# Shaping a minibinder against an NAD(P)-binding domain

The target was an NAD(P)-binding domain-containing protein from the Terrabacteria group.

Target sequence: MEPHDYERFPSFSEDATLRKWNLWGYVDARDVAQSCRLGLEADITGAESFIIAAADTVMKRPSRELMAEVFPGVPLKGEIEEFETLLSIKKARKLLGYQPEYSWRNA

Starting minibinder: MKIFEKKIDGIHRIFLVNDDDRVIALYYDDEDSIHIEILTKDKEPIEMFPNNLGKEVTLDTVKSLAKYIYDVLES

This is the structural model for those sequences.
């Protein structure tokens, strides 16, 4: 979540089952902060809730490989990039203009 | 902008209040989920659900996140 937390991420690939329930997702605190600014600026009517996540996973393994191993028989919809997040951030991108900028791979 | 803490119904919350009286409330629960609510006078709160890494979340985690938000809004 903060840059110093990223030192631990390479070890997560040792067991794909430990983080499967959030689909190996994470988010940098700097991206969370930007999402809050966007939420203050947004012209949104009614109650809304948004998943705020990084564009990629915590794993060094491809996202398709993780799904095939941990959730066999669950189809992936559409094309995804090699390490693309499996969390749906489409609502935040569309309604807030959320664009995650930070990755543990580039920290 | 002002930052303060208040305990409401046993839950320790951190509030950010900007110069237009817009409020962001942060807290965490016993499932290590961080909750961020953006409050306005005129509509229902907007909820931001930052993805949790499955690590323990403490008040210091929430305070650190509040600092990041403060810095972005004051920049």
């Amino acid at each position: 979540m903060e840059p110093h937390d990223y030192e631990r991420f390479p070890s997560f690939s040792e067991d794909a089952t430990l983080r499967k329930w959030n689909l190996w997702g994470y988010v940098d605190a700097r991206d969370v902060a930007q999402s809050c600014r966007l939420g203050l600026e947004a012209d949104i009517t009614g109650a809304e809730s948004f998943i705020i996540a990084a564009a990629d996973t915590v794993m060094k393994r491809p996202s398709r490989e993780l799904m095939a191993e941990v959730f066999p028989g669950v189809p992936l919809k559409g094309e995804i990039e090699e390490f693309e997040t499996l969390l749906s951030i489409k609502k935040a991108r569309k309604l807030l203009g959320y664009q995650p900028e930070y990755s543990w791979r580039n920290a | 902008m002002k930052i303060f803490e208040k305990k409401i119904d046993g839950i320790h919350r951190i509030f950010l209040v900007n110069d237009d009286d817009r409020v962001i409330a942060l807290y965490y629960d016993d499932e290590d989920s961080i909750h961020i609510e953006i409050l306005t006078k005129d509509k229902e709160p907007i909820e931001m659900f930052p993805n949790n890494l499955g690590k323990e979340v403490t008040l210091d985690t929430v305070k650190s996140l509040a600092k990041y938000i403060y810095d972005v809004l004051e920049s």

All structures and binding effects here are computed predictions that only experiments could confirm.

## The strands, loops and helix tip

Against the target, I36L+N51I made for an unchanged binder in the predictions. On the binder's fourth strand, leucine touched target C36 just as isoleucine had. In the loop after the fifth strand, the new isoleucine lost asparagine's side-chain hydrogen bond to the backbone of target G25, but added packing on target I51 and A53 and a backbone bond with V27. These changes may have offset each other, and the starting design remained the parent.

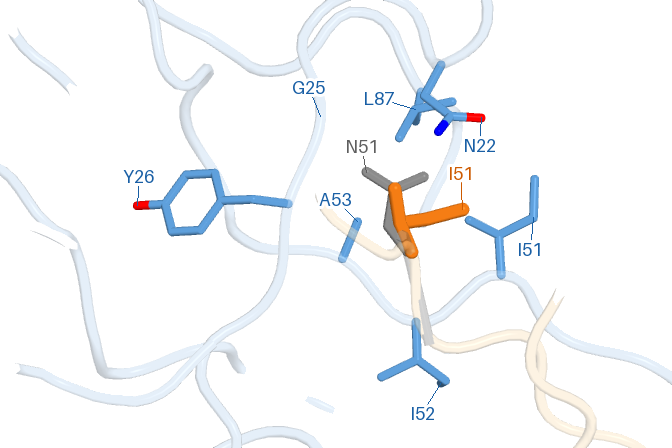
N51I near target N22, G25, Y26 and L87, with the old side chain gray, the new one orange and target residues blue. Only one of the repeated predictions is pictured each time, with dashes for its possible hydrogen bonds; a bond that most other predictions lack is treated as absent in the text.

Predicted engagement of the target by the N52L variant persisted unchanged. The binder's loop asparagine had hydrogen-bonded to target N22 through its backbone, whereas leucine only grazed target M1, N22 and V27. That bond seemed dispensable, but leucine found little to replace it and was not kept.

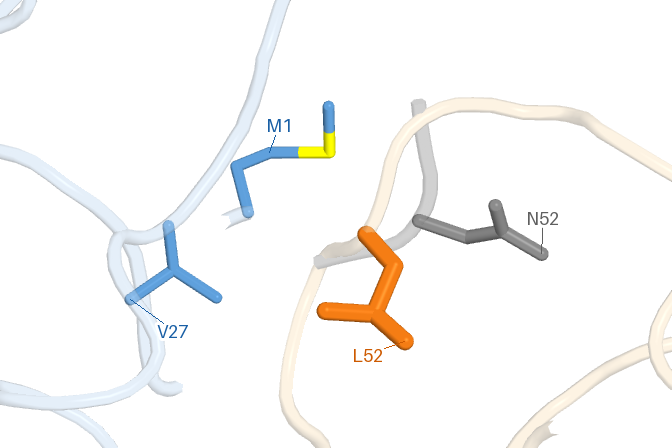
N52L beside target M1 and V27.

Bottom line on L73Q: predicted binding unaffected. Near the end of the binder's helix, leucine had rested on target R37 and L40, and glutamine retained only L40. This spot apparently tolerated a flexible polar side chain. The parent kept leucine.

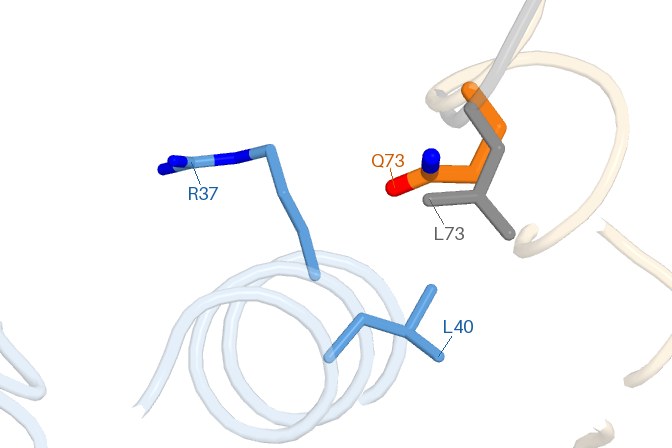
L73Q next to target R37 and L40.

I36V+P45V left modelled binding about where it was, so neither mutation stayed. The shorter valine at binder position 36 almost lost touch with target C36. In the loop before the fifth strand, replacing proline freed a backbone NH, and valine hydrogen-bonded to the backbone of target E48. That bond had also appeared with proline present in I36L+N51I, so it did not require the mutation.

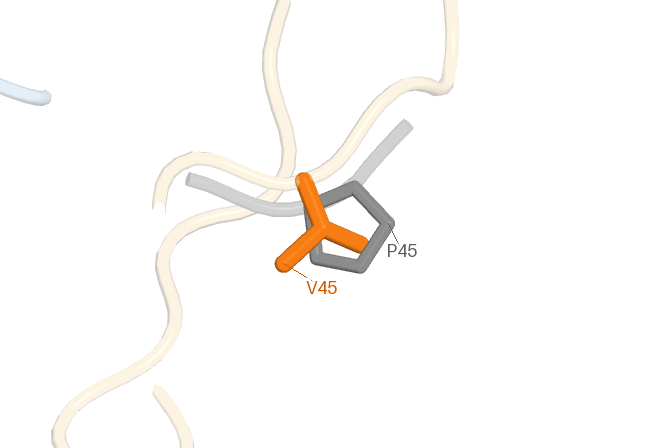
P45V, with no target residue close enough to be drawn.

Engagement of the target by the E47K+V72Y variant was predicted to intensify, and it became the parent. On the binder's fifth strand, lysine preserved glutamate's backbone pairing with target E48 and F50 and its packing on S49. On the helix, tyrosine covered target A33, Q34 and R37 as valine had, and added a hydrogen bond to R37. The larger side chain is a plausible source of the gain, but reversing the charge near acidic target E48 could also have helped, and neither mutation was tested alone.

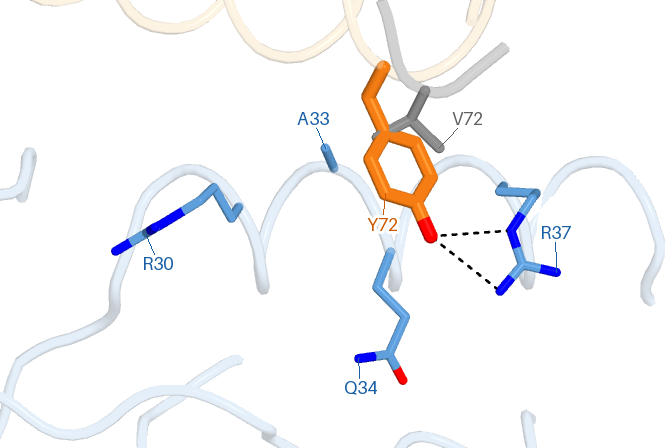
V72Y among target R30, A33, Q34 and R37.

## The helix face and the strand pairing

Bottom line on I69V: much poorer predicted binding. Isoleucine on the binder's helix had packed against target A33 and C36. Valine touched both, plus V32, but the binder as a whole settled into a different pose. The local contacts did not explain such a large drop, and the variant was set aside.

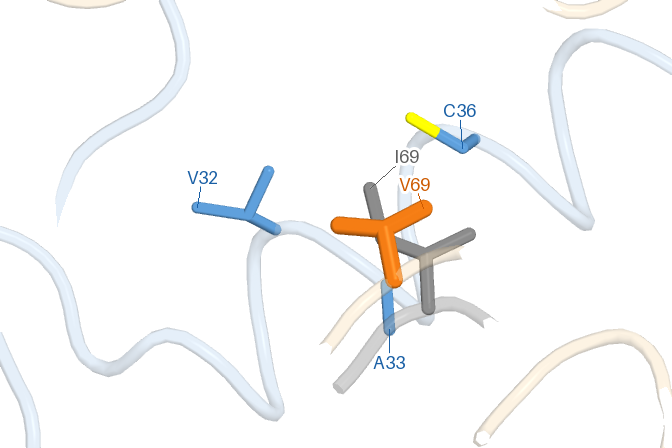
I69V facing target V32, A33 and C36.

Against the target, M48N+N51S made for a worse binder in the model. Methionine on the binder's fifth strand had packed on target S35 and I52; asparagine kept I52 and hydrogen-bonded to S35. Serine in the loop bonded to the backbone of target Y26 and touched A53, but gave up G25, L87 and the backbone link to V27. The new polar bonds may not have repaid the cost of putting asparagine in a largely hydrophobic site, though either mutation could have contributed.

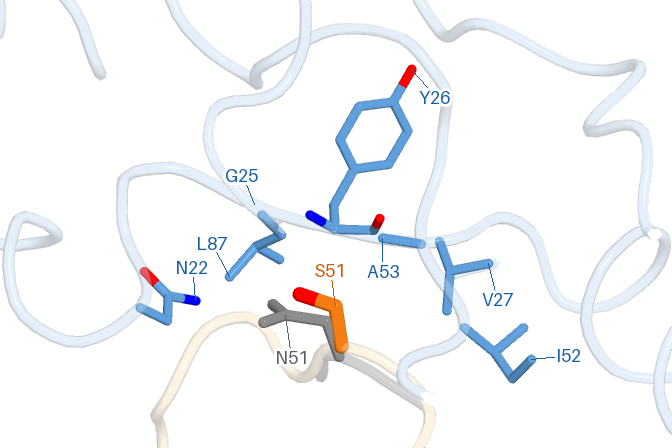
N51S near target G25, Y26, V27, A53 and L87.

Computed engagement of the target by the P50Y variant waned. Proline, at the end of the binder's fifth strand, had rested on target V32, and tyrosine reached V27 as well. Meanwhile, binder I46, F49 and N51 lost their packing on target I44, S49 and G25, respectively. Proline's rigid ring may have been holding this stretch in a useful shape.

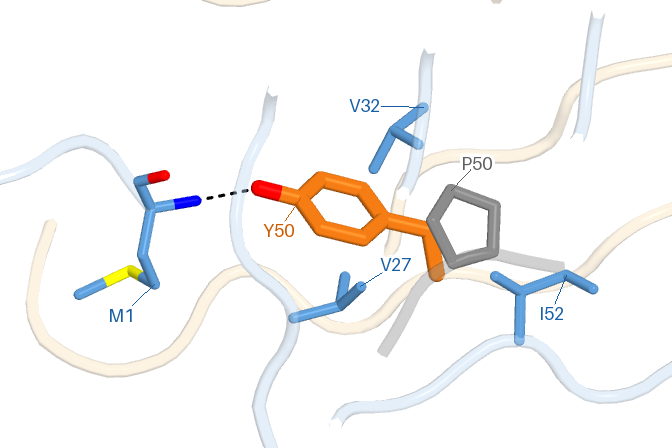
P50Y near target M1, V27, V32 and I52.

For M48F+N51A, the bottom line was no real change in predicted binding. Phenylalanine kept methionine's contacts and extended to target C36, F50 and L96. Alanine shed target G25, L87 and the V27 backbone bond, but kept Y26 and the I52 bond and picked up A53. Elsewhere, binder P50 and L73 slipped off target V32 and L40, so gains and losses may have cancelled. The parent stood.

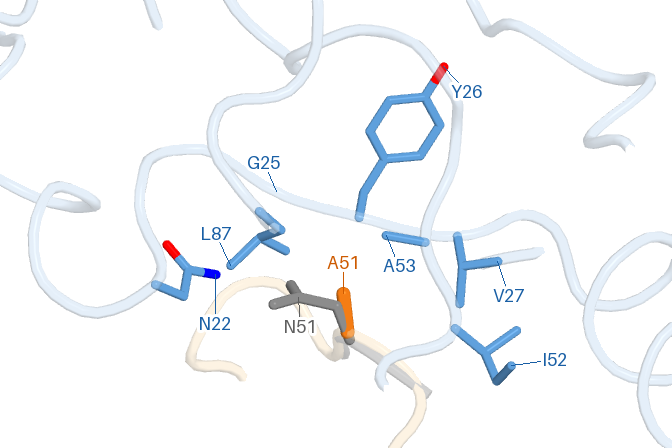
N51A among target G25, Y26, I52, A53 and L87.

P50Y+G54S made for a weaker predicted binder. Tyrosine again touched target V27 and V32, while serine in the binder's loop brushed target M1 and R8, where glycine had brushed N22. Binder N51 lost its backbone bonds with target V27 and I52, along with its packing on G25. Serine did not rescue the tyrosine, which again seemed to unsettle its neighbors.

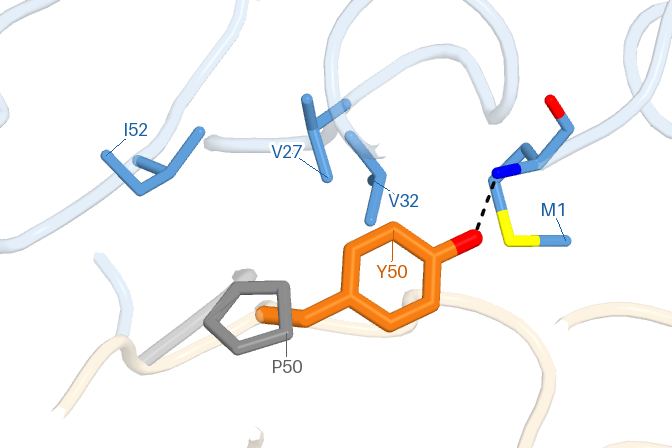
P50Y alongside target M1, V27, V32 and I52.

Engagement by the L73I variant fell in the predictions. Leucine had packed on target R37 and L40, but isoleucine hardly reached either, and binder M48 lost target S35. Since glutamine had been tolerated here in the starting design, shape may have mattered more than hydrophobicity: isoleucine branches right next to the backbone, unlike the other two.

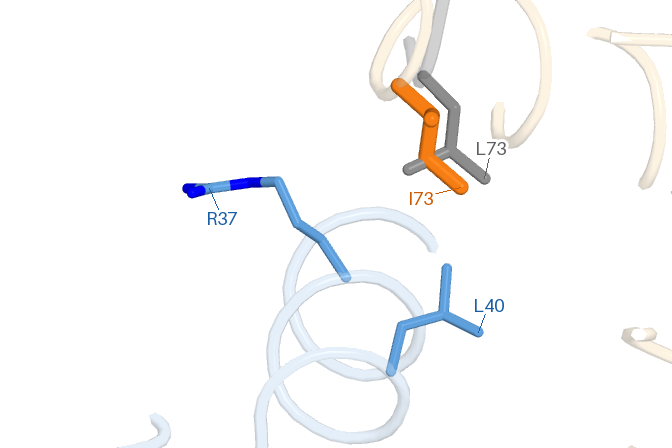
L73I beside target R37 and L40.

Bottom line on F49Y+P50N: poorer modelled binding. Tyrosine maintained the binder strand's backbone pairing with target F50 and I52 but lost phenylalanine's packing on S49. Asparagine still touched target V32, yet binder N51 again lost its hold on target G25, V27 and I52. Every variant lacking P50 had disturbed that neighbor, suggesting a structural role for proline, although F49Y may have shared the blame here.

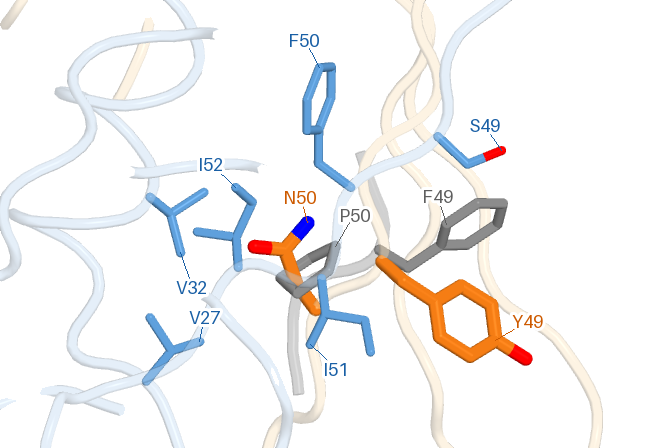
F49Y+P50N near target V32, S49, F50 and I52.

## The loop after the fifth strand

Against the target, N51A+I69V made for a better predicted binder and became the parent. Alanine again traded asparagine's contacts with target G25, V27 and L87 for A53, keeping Y26 and the I52 backbone bond. Valine packed on target A33 and C36 just as isoleucine had, and binder N52 regained its backbone bond to target N22.

I69V alone had fared very badly, and N51A had brought no gain alongside M48F. The benefit therefore appeared to depend on the combination, perhaps because a smaller loop residue let the strand and helix seat together.

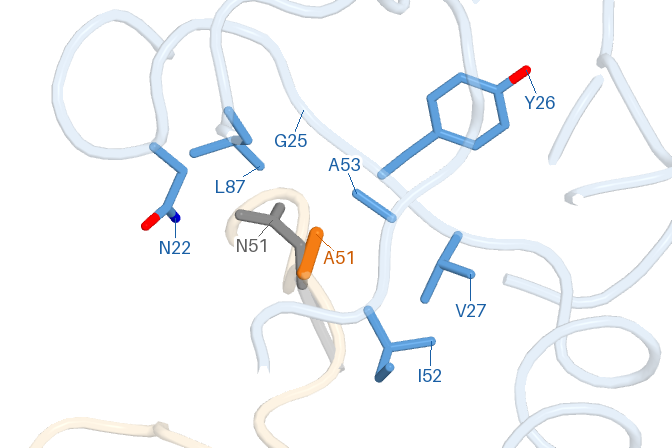
N51A near target Y26, V27, I52 and A53.

Predicted engagement by the E44D+A51S variant held steady. In the loop before the binder's fifth strand, aspartate touched target G46 and A47, where glutamate had touched only G46. Serine gave up alanine's packing on target A53 but hydrogen-bonded to the backbones of Y26 and V27, while binder N52 lost its bond to target N22. Serine's tolerance here hinted that M48N had been the larger problem in M48N+N51S. Neither mutation was kept.

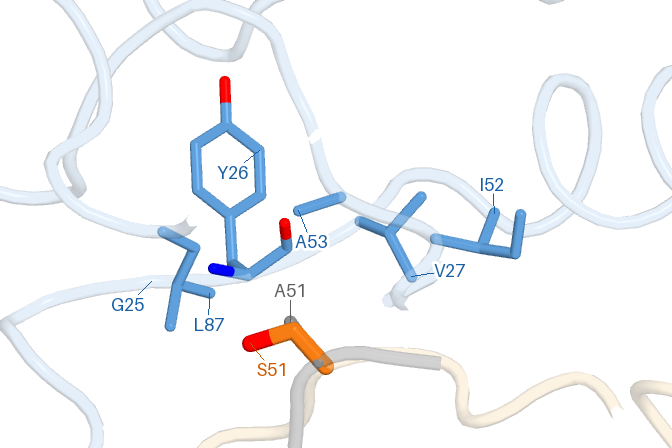
A51S next to target Y26, V27, I52 and A53.

The bottom line on L53V+S64N was that computed binding did not move, and neither did the parent. In the binder's loop, valine matched leucine's packing on target M1, F9, F12, Y26 and V58 and added a backbone bond to R19. On the helix, asparagine lost serine's hydrogen bond to target E2. Either these effects balanced or neither mattered much.

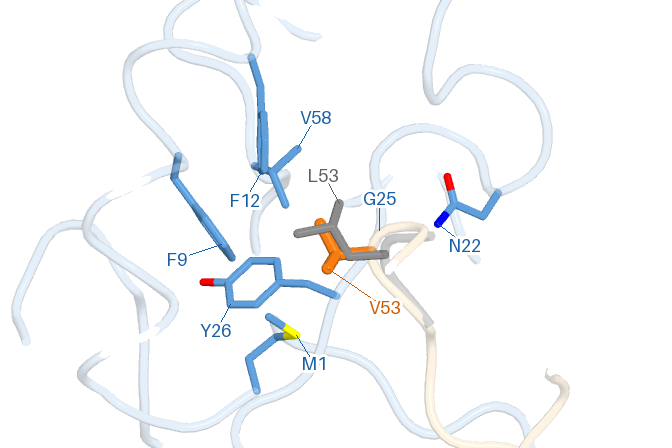
L53V among target M1, F9, F12, Y26 and V58.

N52Y made for a better binder in the predictions and was carried forward. In place of asparagine's backbone bond to target N22, tyrosine packed on target V27 and hydrogen-bonded to the backbone of M1. Binder E56 also formed salt bridges with target R8 and R19, although binder I38, P50 and L53 lost some packing. Leucine had changed little here in the starting design, so tyrosine's longer reach and hydroxyl group plausibly made the difference.

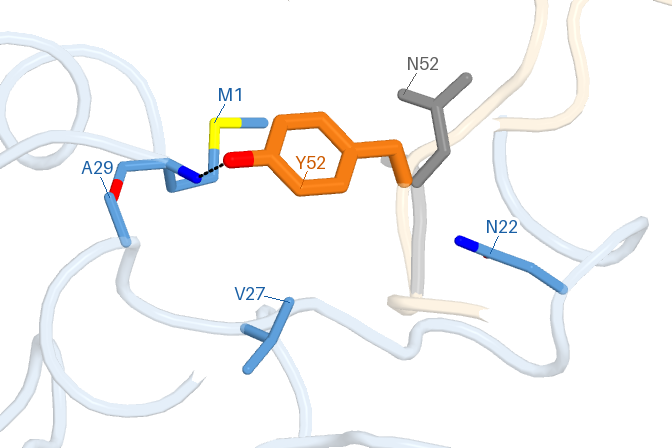
N52Y near target M1, N22, V27 and A29.

## Along the target's helix

Modelled engagement of the target by the I38W+M48L variant waned sharply. Isoleucine on the binder's fourth strand had packed on target G39 and L40. Tryptophan added S35 and C36, including a hydrogen bond to the C36 backbone. Leucine kept methionine's contacts with target S35, C36 and I52 and added F50. The extra contacts did not explain the drop. Crowding is one possibility, since both side chains pressed on the same turn of the target's helix.

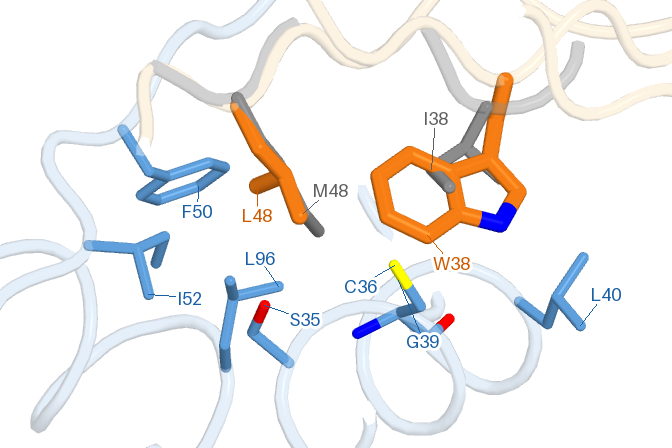
I38W+M48L around target S35, C36, G39, L40, F50 and I52.

Bottom line on L65A: weaker predicted binding. Leucine on the binder's helix had covered target A29 and V32, whereas alanine made no lasting contact. Binder Y52 picked up V32 but lost its bond to target M1, and binder M48 lost target C36. This hydrophobic patch seemed to need more than a methyl group.

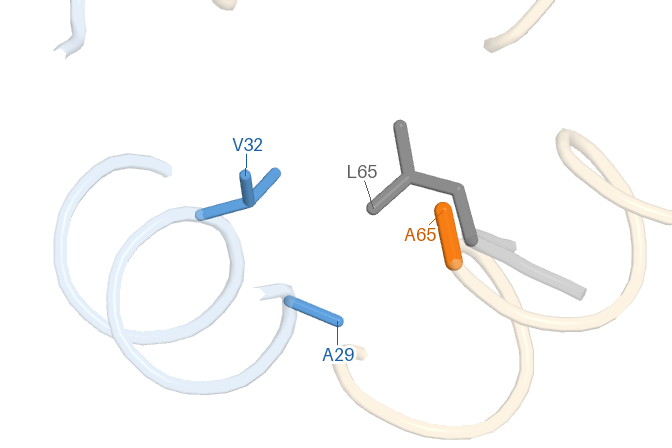
L65A opposite target A29 and V32.

Against the target, E44Q+Y72L was predicted to make a worse binder. Glutamine kept the loop's contacts with target G46 and A47, but without glutamate's charge. Leucine stayed on target A33 and R37 while losing tyrosine's packing on Q34 and the backbone hydrogen bond to R37. Binder M48 also shifted toward target F50 and L96, and binder E56 lost its salt bridge with target R8. Losing tyrosine was the likelier cause, though E44Q could not be ruled out.

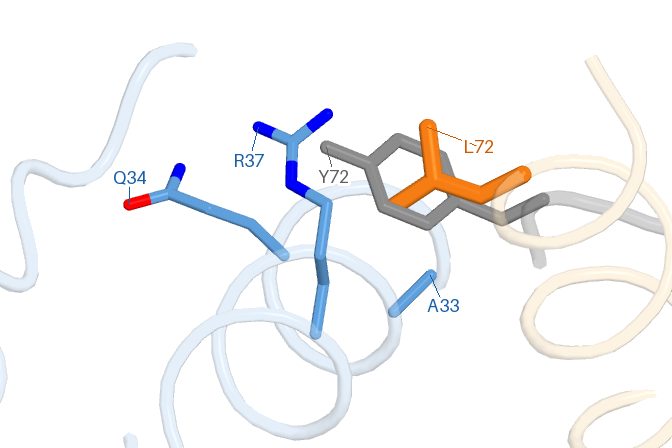
Y72L beside target A33, Q34 and R37.

## What the target wants

The best design carried E47K+N51A+N52Y+I69V+V72Y. It was predicted to bind far better than the starting design, with a confidently modelled interface.

Final minibinder: MKIFEKKIDGIHRIFLVNDDDRVIALYYDDEDSIHIEILTKDKEPIKMFPAYLGKEVTLDTVKSLAKYVYDYLES

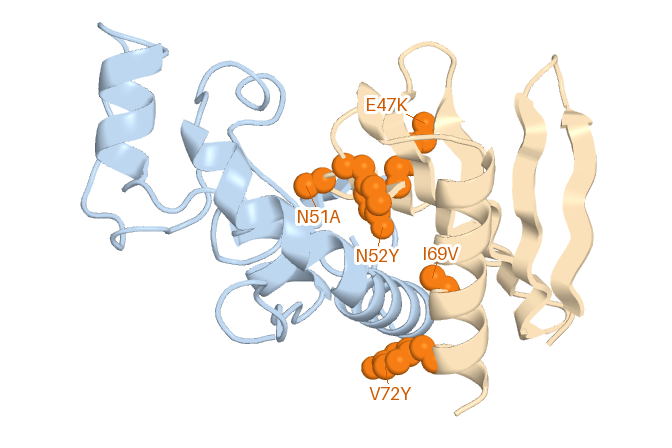
The final complex, with the target pale blue, the binder pale orange and side chains that differ from the start as orange spheres.

The predictions favor a binder that pairs backbones with target E48, F50 and I52, here through binder K47, F49 and A51. Binder position 48 appears to suit a hydrophobic side chain such as methionine, and position 50 a proline. In the following loop, the models favor a small residue at 51, alanine or serine, and a tyrosine at 52 that reaches target M1 and V27, with binder E56 meeting target R8 and R19.

Along the target's helix, they favor leucine at binder position 65 over target A29 and V32, and tyrosine at 72 over A33, Q34 and R37. Binder Y68 lies on target A29 and R30, while binder I24, I36, I38 and L73 cover the surface from target C36 to L40. Valine at binder position 69 was favored only together with A51.

The predictions argue against replacing binder P50, trimming L65 to alanine or putting isoleucine at 73. They also disfavor asparagine at 48, tryptophan at 38 and leucine at 72, though each was tested only with a second mutation. Extra contacts did not reliably improve predicted binding, so each change is best judged together with its effect on its neighbors.